User: A tryptophan on a strand, with its broad aromatic ring, marks the site on this target, a CAP domain-containing protein from Qipengyuania. The binder is a 75-residue minibinder.

Target sequence: MSDRQASHILALHNREREALGLPKLKWNRALEREAKQWGHELASMGRLQHADNAVRNGTGENLWMGTAGQWPVETMVNMFIDEKRHYRHGNFPEISRTGRWADVAHYTQVIWRDTQEVGCSVVNDHGWDVLVCRYWPAGNVWGRKAY

Starting binder: DDELTEEDMLELSRAFKALFYGTPKERVKLIKEFLKKTKSPKVRKVLKKMQKKIDEGDGEIDQYDLFEVFPFIPI

Co-folded model of the target and the binder:
């Protein structure tokens, strides 16, 4: 993934975090490399699924998949951030006005205070664009507040 | 075909996410709720295609059914 795309992804995360008074995330190249590997696997399968916990080794994960060539990476990340419209501050998983934690869980990972690092990759493969973002330490910890 | 606006895409993204994580019973209920709430004819058209697939499978769908109707998925 290009350095320009990485900078845009990081800036979008940190804009939200700064608005809440949270520490900025740092980019992690090892997380980016792992995200790239998983993205290629997902594209090859033609389906979305989170990597197993053993593979993630304490990292969180946000995913996006779509037909190749239609959207810039900024739009993919903004779909995670759009979830803030339903966000209700509280202990995970009681963080959505909709009653469904999955409706806001990408956003709560973006704004997870204790998460320090992020690494993402967008892969174009098998007719798919796949964004994988990995976060360390993982957010969305049951019984904890995002911030 | 007629281009979906960004607002249409965000609305569909929210609906698709809920359907993706839902059980078969939840999908049957949720698709009706989304159709009732939408004010966009373009969103309604996509959701009706999805409703047909959900009804044909009695709530069971696979990811290919979703991507046939909807061009992207966040999870």
């Amino acid at each position: 993934m290009s350095d320009r795309q990485a900078s845009h992804i990081l800036a979008l995360h940190n804009r939200e975090r700064e608005a809440l008074g949270l520490p900025k995330l740092k980019w992690n190249r090892a997380l980016e490399r792992e995200a790239k590997q998983w993205g290629h696997e997902l594209a090859s399968m033609g389906r979305l699924q989170h990597a197993d916990n053993a593979v993630r080794n304490g990292t969180g994960e946000n995913l996006w998949m779509g037909t190749a060539g239609q959207w810039p990476v900024e739009t993919m990340v903004n779909m995670f951030i759009d979830e803030k419209r339903h966000y209700r501050h509280g202990n995970f998983p009681e963080i959505s006005r909709t009653g469904r934690w999955a409706d806001v869980a990408h956003y709560t990972q973006v704004i997870w205070r204790d998460t320090q690092e992020v690494g993402c990759s967008v892969v174009n493969d098998h007719g798919w664009d796949v964004l994988v973002c990995r976060y360390w330490p993982a957010g969305n910890v049951w019984g904890r507040k995002a911030y | 075909d007629d281009e979906l606006t960004e607002e249409d895409m965000l609305e569909l993204s929210r609906a698709f996410k809920a359907l993706f994580y839902g059980t078969p019973k939840e999908r049957v209920k949720l698709i009706k709720e989304f159709l009732k709430k939408t004010k966009s004819p373009k969103v309604r058209k996509v959701l009706k295609k999805m409703q047909k697939k959900i009804d044909e499978g009695d709530g069971e769908i696979d990811q290919y059914d979703l991507f046939e109707v909807f061009p992207f998925i966040p999870i």

What are the answers based on?

Expert: All structures and binding outcomes here are computed, not measured. Each step is compared with the baseline, the best design so far.

User: Should I expect L10I to leave binding intact, or change it?

Expert: Leave it about the same, the predictions say. With either isomer in the binder's first helix, the model cannot settle on a placement, so contacts offer no explanation. Leu10 stays.

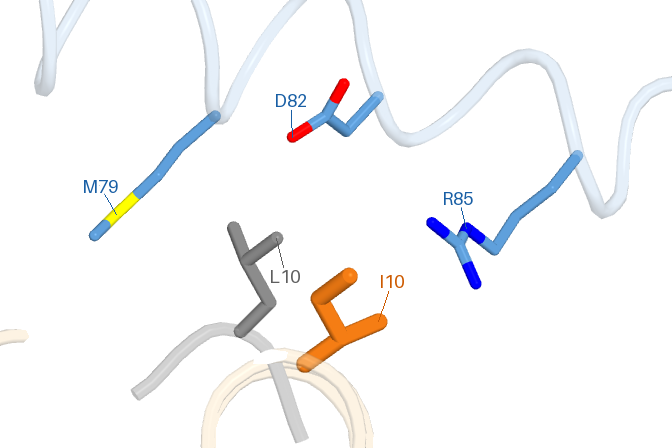
L10I near target Met79, Asp82 and Arg85, with the old side chain gray, the new one orange and target residues blue. Only one of the repeated predictions is pictured each time, with dashes for its possible hydrogen bonds; the description keeps to bonds found in a majority of the models.

User: Rate F20H: helps, hurts, or neutral?

Expert: It is predicted to help, and becomes the baseline. The binder now finds a defined position, yet its His20, in the first helix, keeps no consistent contact with the target. The benefit may be indirect.

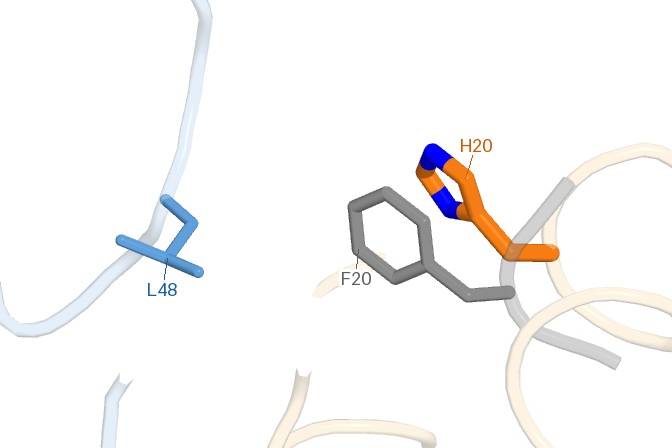
F20H with target Leu48.

User: Is E7D+R14M a stronger or weaker binder than the baseline?

Expert: Stronger, as modelled, and both first-helix edits carry forward. Binder Asp7 keeps the glutamate's salt bridge to target Arg85. Binder Arg14 hydrogen-bonds to target His86 but lies near the equally positive target Arg100. Methionine gives up that bond, rests against target His86 and Asp103, and removes the like charge, while binder Leu10 leaves target Asp82. Relieved repulsion is plausible, though neither edit is tested alone.

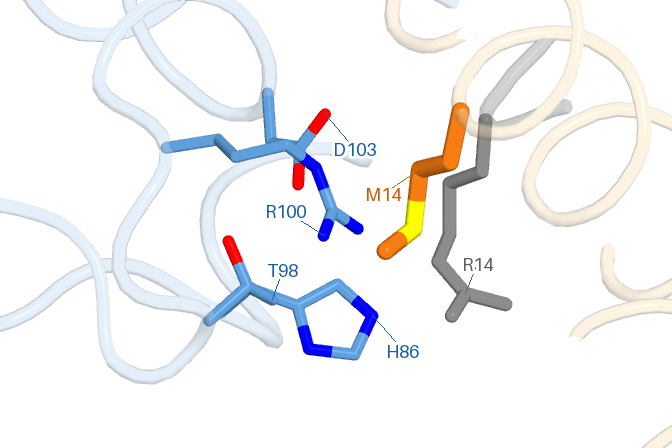
R14M with target His86, Thr98, Arg100 and Asp103.

User: Would Q63F+I73L tighten or loosen the grip?

Expert: Loosen it, in the prediction. In the binder's fourth helix, phenylalanine touches target Arg47 and Leu48 but cannot make Gln63's hydrogen bond to the Leu48 backbone. On the binder's strand, Leu73 keeps the backbone bond to target Met65 but loses isoleucine's contact with target Leu48. Either loss could matter.

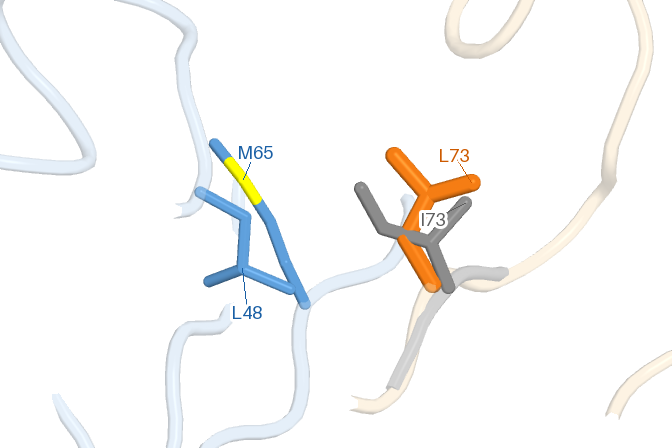
I73L with target Leu48 and Met65.

User: Assess whether K17R damages binding.

Expert: It does; predicted binding suffers. From the binder's first helix, Lys17 forms a salt bridge with target Glu83 and hydrogen-bonds to the backbone of target Ala102 and Asp103. Arginine holds Ala102 and reaches target His106, but loses Glu83 and Asp103. Positive charge alone seems insufficient.

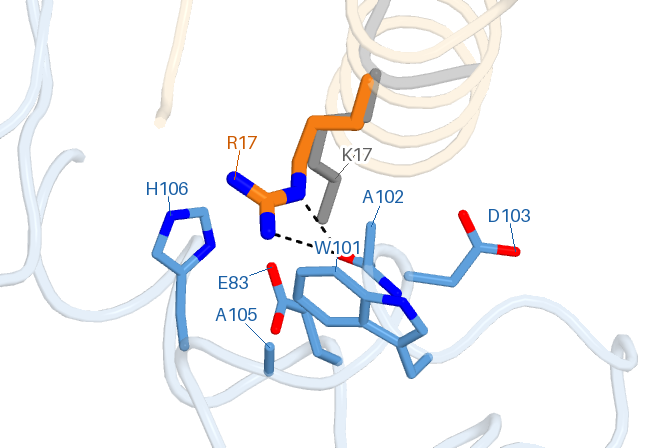
K17R with target Glu83, Ala102, Asp103 and His106.

User: Should I expect A18I to change binding?

Expert: Yes, computed binding gets much worse. Ala18, in the binder's first helix, sits against target Arg100, and with isoleucine the placement becomes uncertain. There may be little room for a branched side chain.

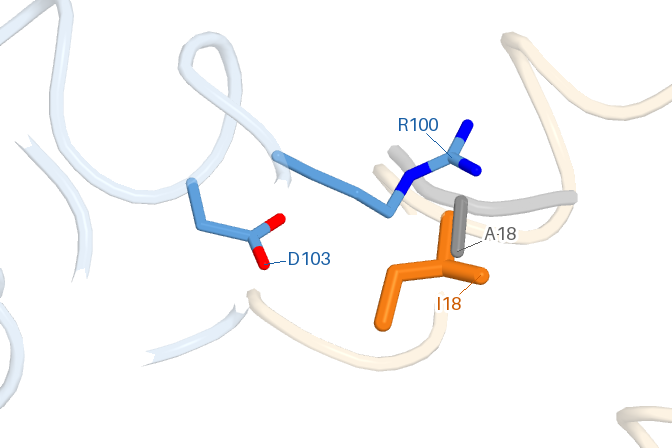
A18I with target Arg100 and Asp103.

User: How does L4H+F72L rate?

Expert: It is predicted to hurt badly. Both positions lie in binder loops: Leu4 grazes target Trp71, while Phe72 nestles among target Trp64, Trp71 and Met79. The variant has no reliable docking position. Losing the ring from that greasy cluster is a likely cause, but the edits cannot be separated.

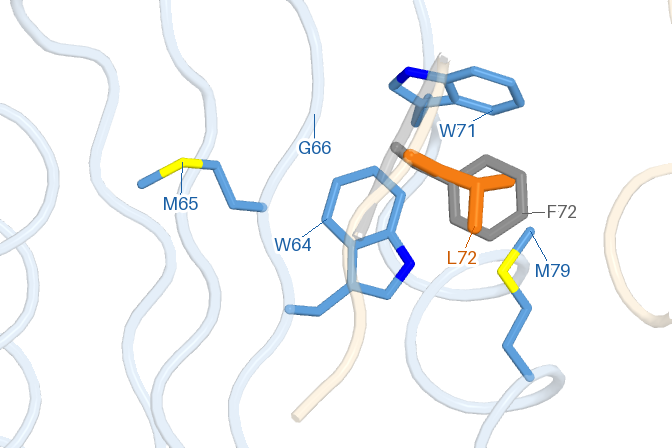
F72L with target Trp64, Trp71 and Met79.

User: Is K17V stronger or weaker than the baseline?

Expert: Weaker, by prediction. Binder Val17 still touches target Ala102 but makes none of lysine's polar bonds. Like arginine, it loses target Glu83 and Asp103, suggesting that lysine's reach and compact charged tip suit this spot.

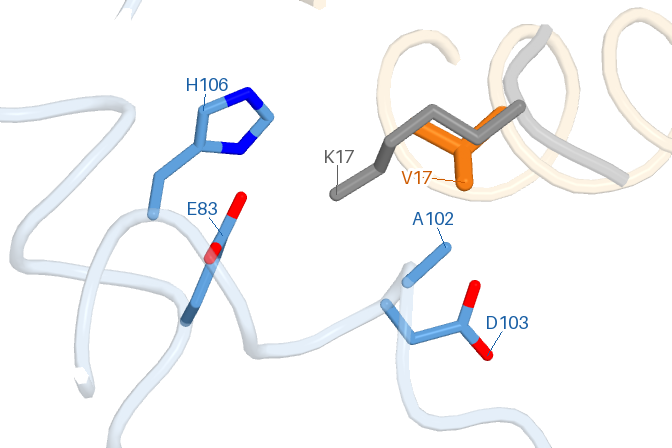
K17V with target Glu83, Ala102, Asp103 and His106.

User: Would Q63E+I75W tighten or loosen the grip?

Expert: The model has it loosening greatly. Binder Glu63 only brushes target Arg47 and loses the bond to target Leu48's backbone. At the end of the binder's strand, Trp75 keeps isoleucine's backbone bonds to target Leu63 and His106 and adds packing against target Gln49 and Leu63. However, binder Lys17 loses target Asp103, and binder Pro71 leaves target Trp71. The bulk may shift the binder, though either edit could be responsible.

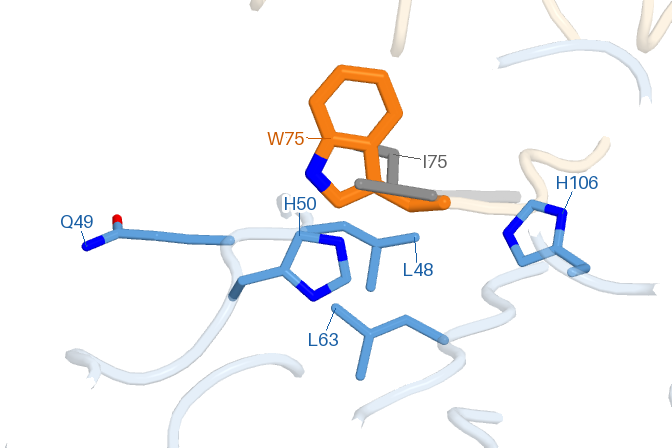
I75W with target Leu48, Gln49, His50, Leu63 and His106.

User: Does S13L damage binding?

Expert: It does; modelled binding suffers heavily. Ser13, in the binder's first helix, just reaches target Met79, and leucine leaves the complex without a dependable arrangement. What looks like a gap may be too tight to fill.

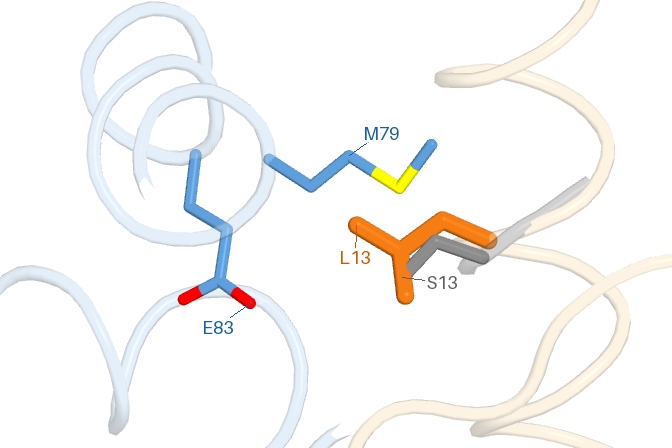
S13L with target Met79 and Glu83.

User: Should I expect F72Y to leave binding intact?

Expert: No, the prediction is far worse. Binder Tyr72 meets the same target residues as phenylalanine, Trp64, Trp71 and Met79, so the contacts do not explain it. Perhaps the hydroxyl is unwelcome in such nonpolar surroundings.

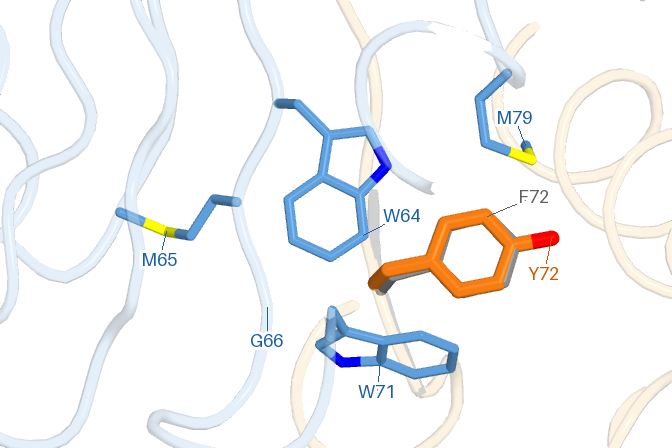
F72Y with target Trp64, Trp71 and Met79.

User: Rate P71S.

Expert: It hurts predicted binding. The binder's loop residue Pro71 lies against target Trp71, whereas serine only skims target Gly66, Thr67 and Trp71. Proline may also stiffen the loop leading into the binder's strand.

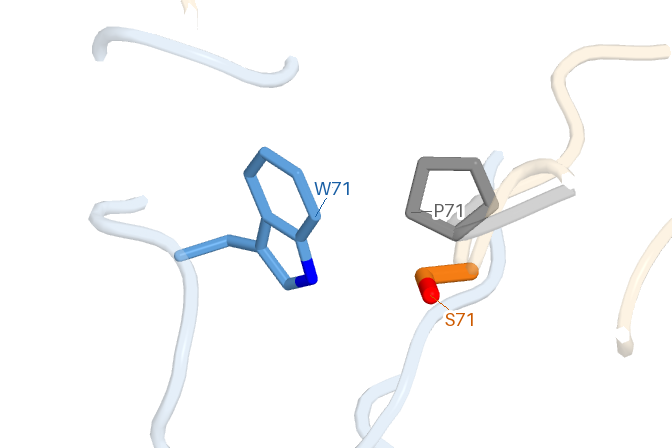
P71S with target Trp71.

User: Is the F67M variant stronger or weaker?

Expert: Much stronger, as computed, and it becomes the baseline. In the binder's fourth helix, Phe67 contacts target Arg47, Met65 and Trp128. Methionine keeps Arg47 and Trp128 and trades Met65 for target Gly46. A flexible chain may fit here better than a rigid ring. The gain comes even though binder Pro71 loses target Trp71.

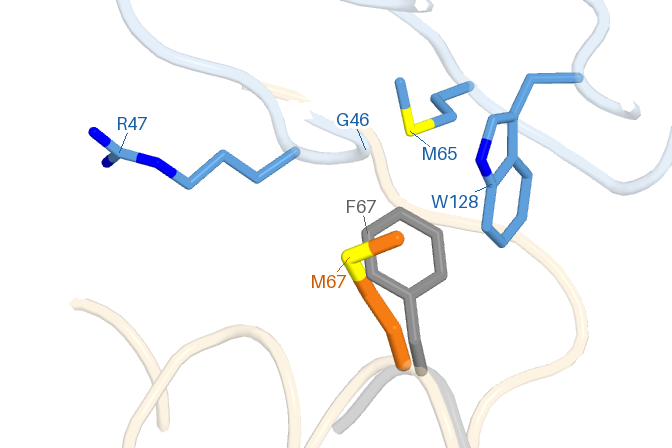
F67M with target Gly46, Arg47, Met65 and Trp128.

User: Would E6S+F34Y tighten or loosen the grip?

Expert: Neither, the model suggests, so the baseline stands. Serine removes a negative charge from the binder's first helix near target Asp82. Tyr34, in its second helix, turns a glancing contact with target Arg100 into a hydrogen bond, and binder Pro71 regains target Trp71. These attractive changes bring no clear net gain.

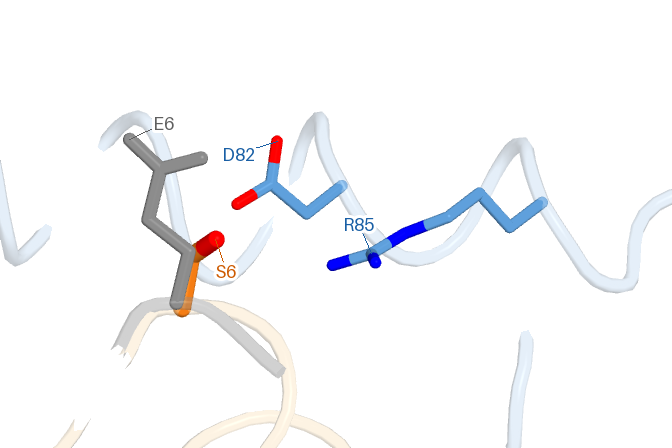
E6S with target Asp82 and Arg85.

User: Assess whether E6M damages binding.

Expert: It doesn't; predicted binding is stable, and the baseline is retained. Binder Met6 replaces the like-charge pairing with a contact to target Met79, while binder Leu10 and Pro71 regain target Asp82 and Trp71, respectively. Together with the serine variant, this suggests that binder Glu6's charge costs little.

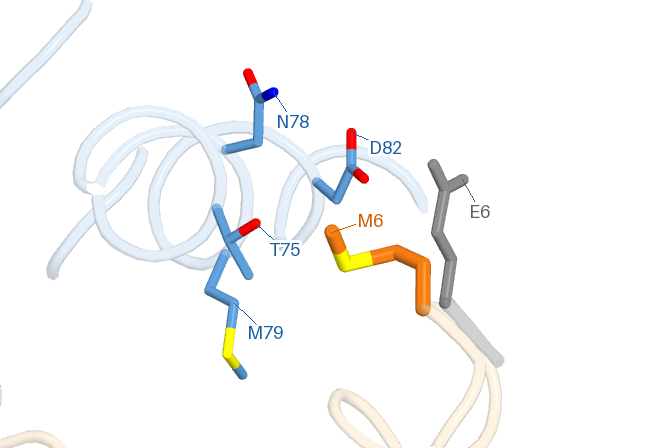
E6M with target Thr75, Asn78, Met79 and Asp82.

User: Should I expect P74L to leave binding intact, or change it?

Expert: Change it for the better, by prediction, and it is kept. On the binder's strand, Pro74 touches only target His106. Leucine also reaches target Trp64 and Phe80, probably filling a hydrophobic recess. Binder Ile73 gains packing against target Met65, and binder Pro71 returns to target Trp71.

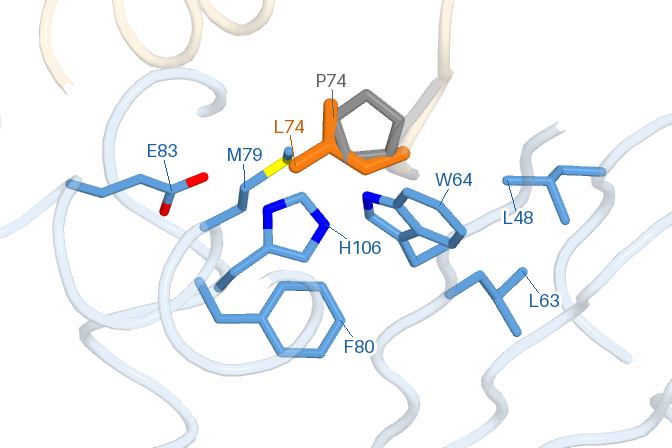
P74L with target Trp64, Phe80 and His106.

User: Which design is best overall?

Expert: The one carrying E7D+R14M+F20H+F67M+P74L. It is predicted to bind far better than the start, with a confidently modelled interface.

Final binder: DDELTEDDMLELSMAFKALHYGTPKERVKLIKEFLKKTKSPKVRKVLKKMQKKIDEGDGEIDQYDLMEVFPFILI

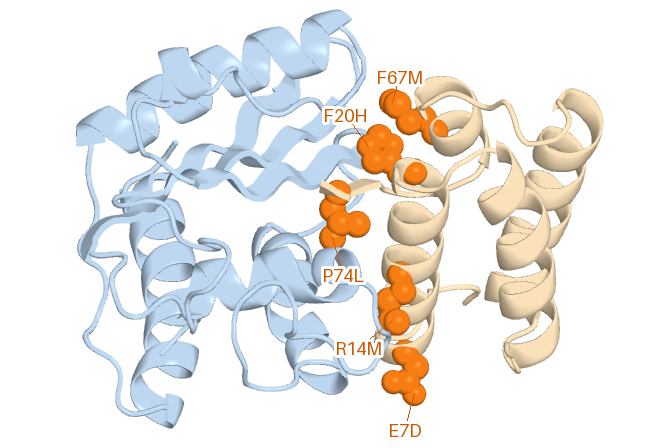
The final complex, with the target pale blue, the binder pale orange and side chains that differ from the start as orange spheres.

User: What does this target want from a binder?

Expert: The predictions favor a short strand that makes backbone bonds to target Leu63 and Met65, with hydrophobic side chains along and just before it. Binder Phe72 and Leu74 cover the patch around target Trp64, Met79 and Phe80, with binder Pro71 leading in. Binder Ile73 and Ile75 rest on target Leu48, though they are only varied alongside other edits.

In the binder's fourth helix, they favor flexible Met67 by target Arg47 and Trp128, and tentatively Gln63 for the backbone of target Leu48. In its first helix, they favor Lys17 for target Glu83, small residues at positions 13 and 18, and histidine over phenylalanine at 20. An acid at 7 pairs with target Arg85, and uncharged Met14 probably suits the neighborhood of target Arg100. Binder position 6 appears tolerant.

The predictions argue against bulk at binder positions 13 and 18, arginine or valine at 17, serine at 71 and even an added hydroxyl on the ring at 72.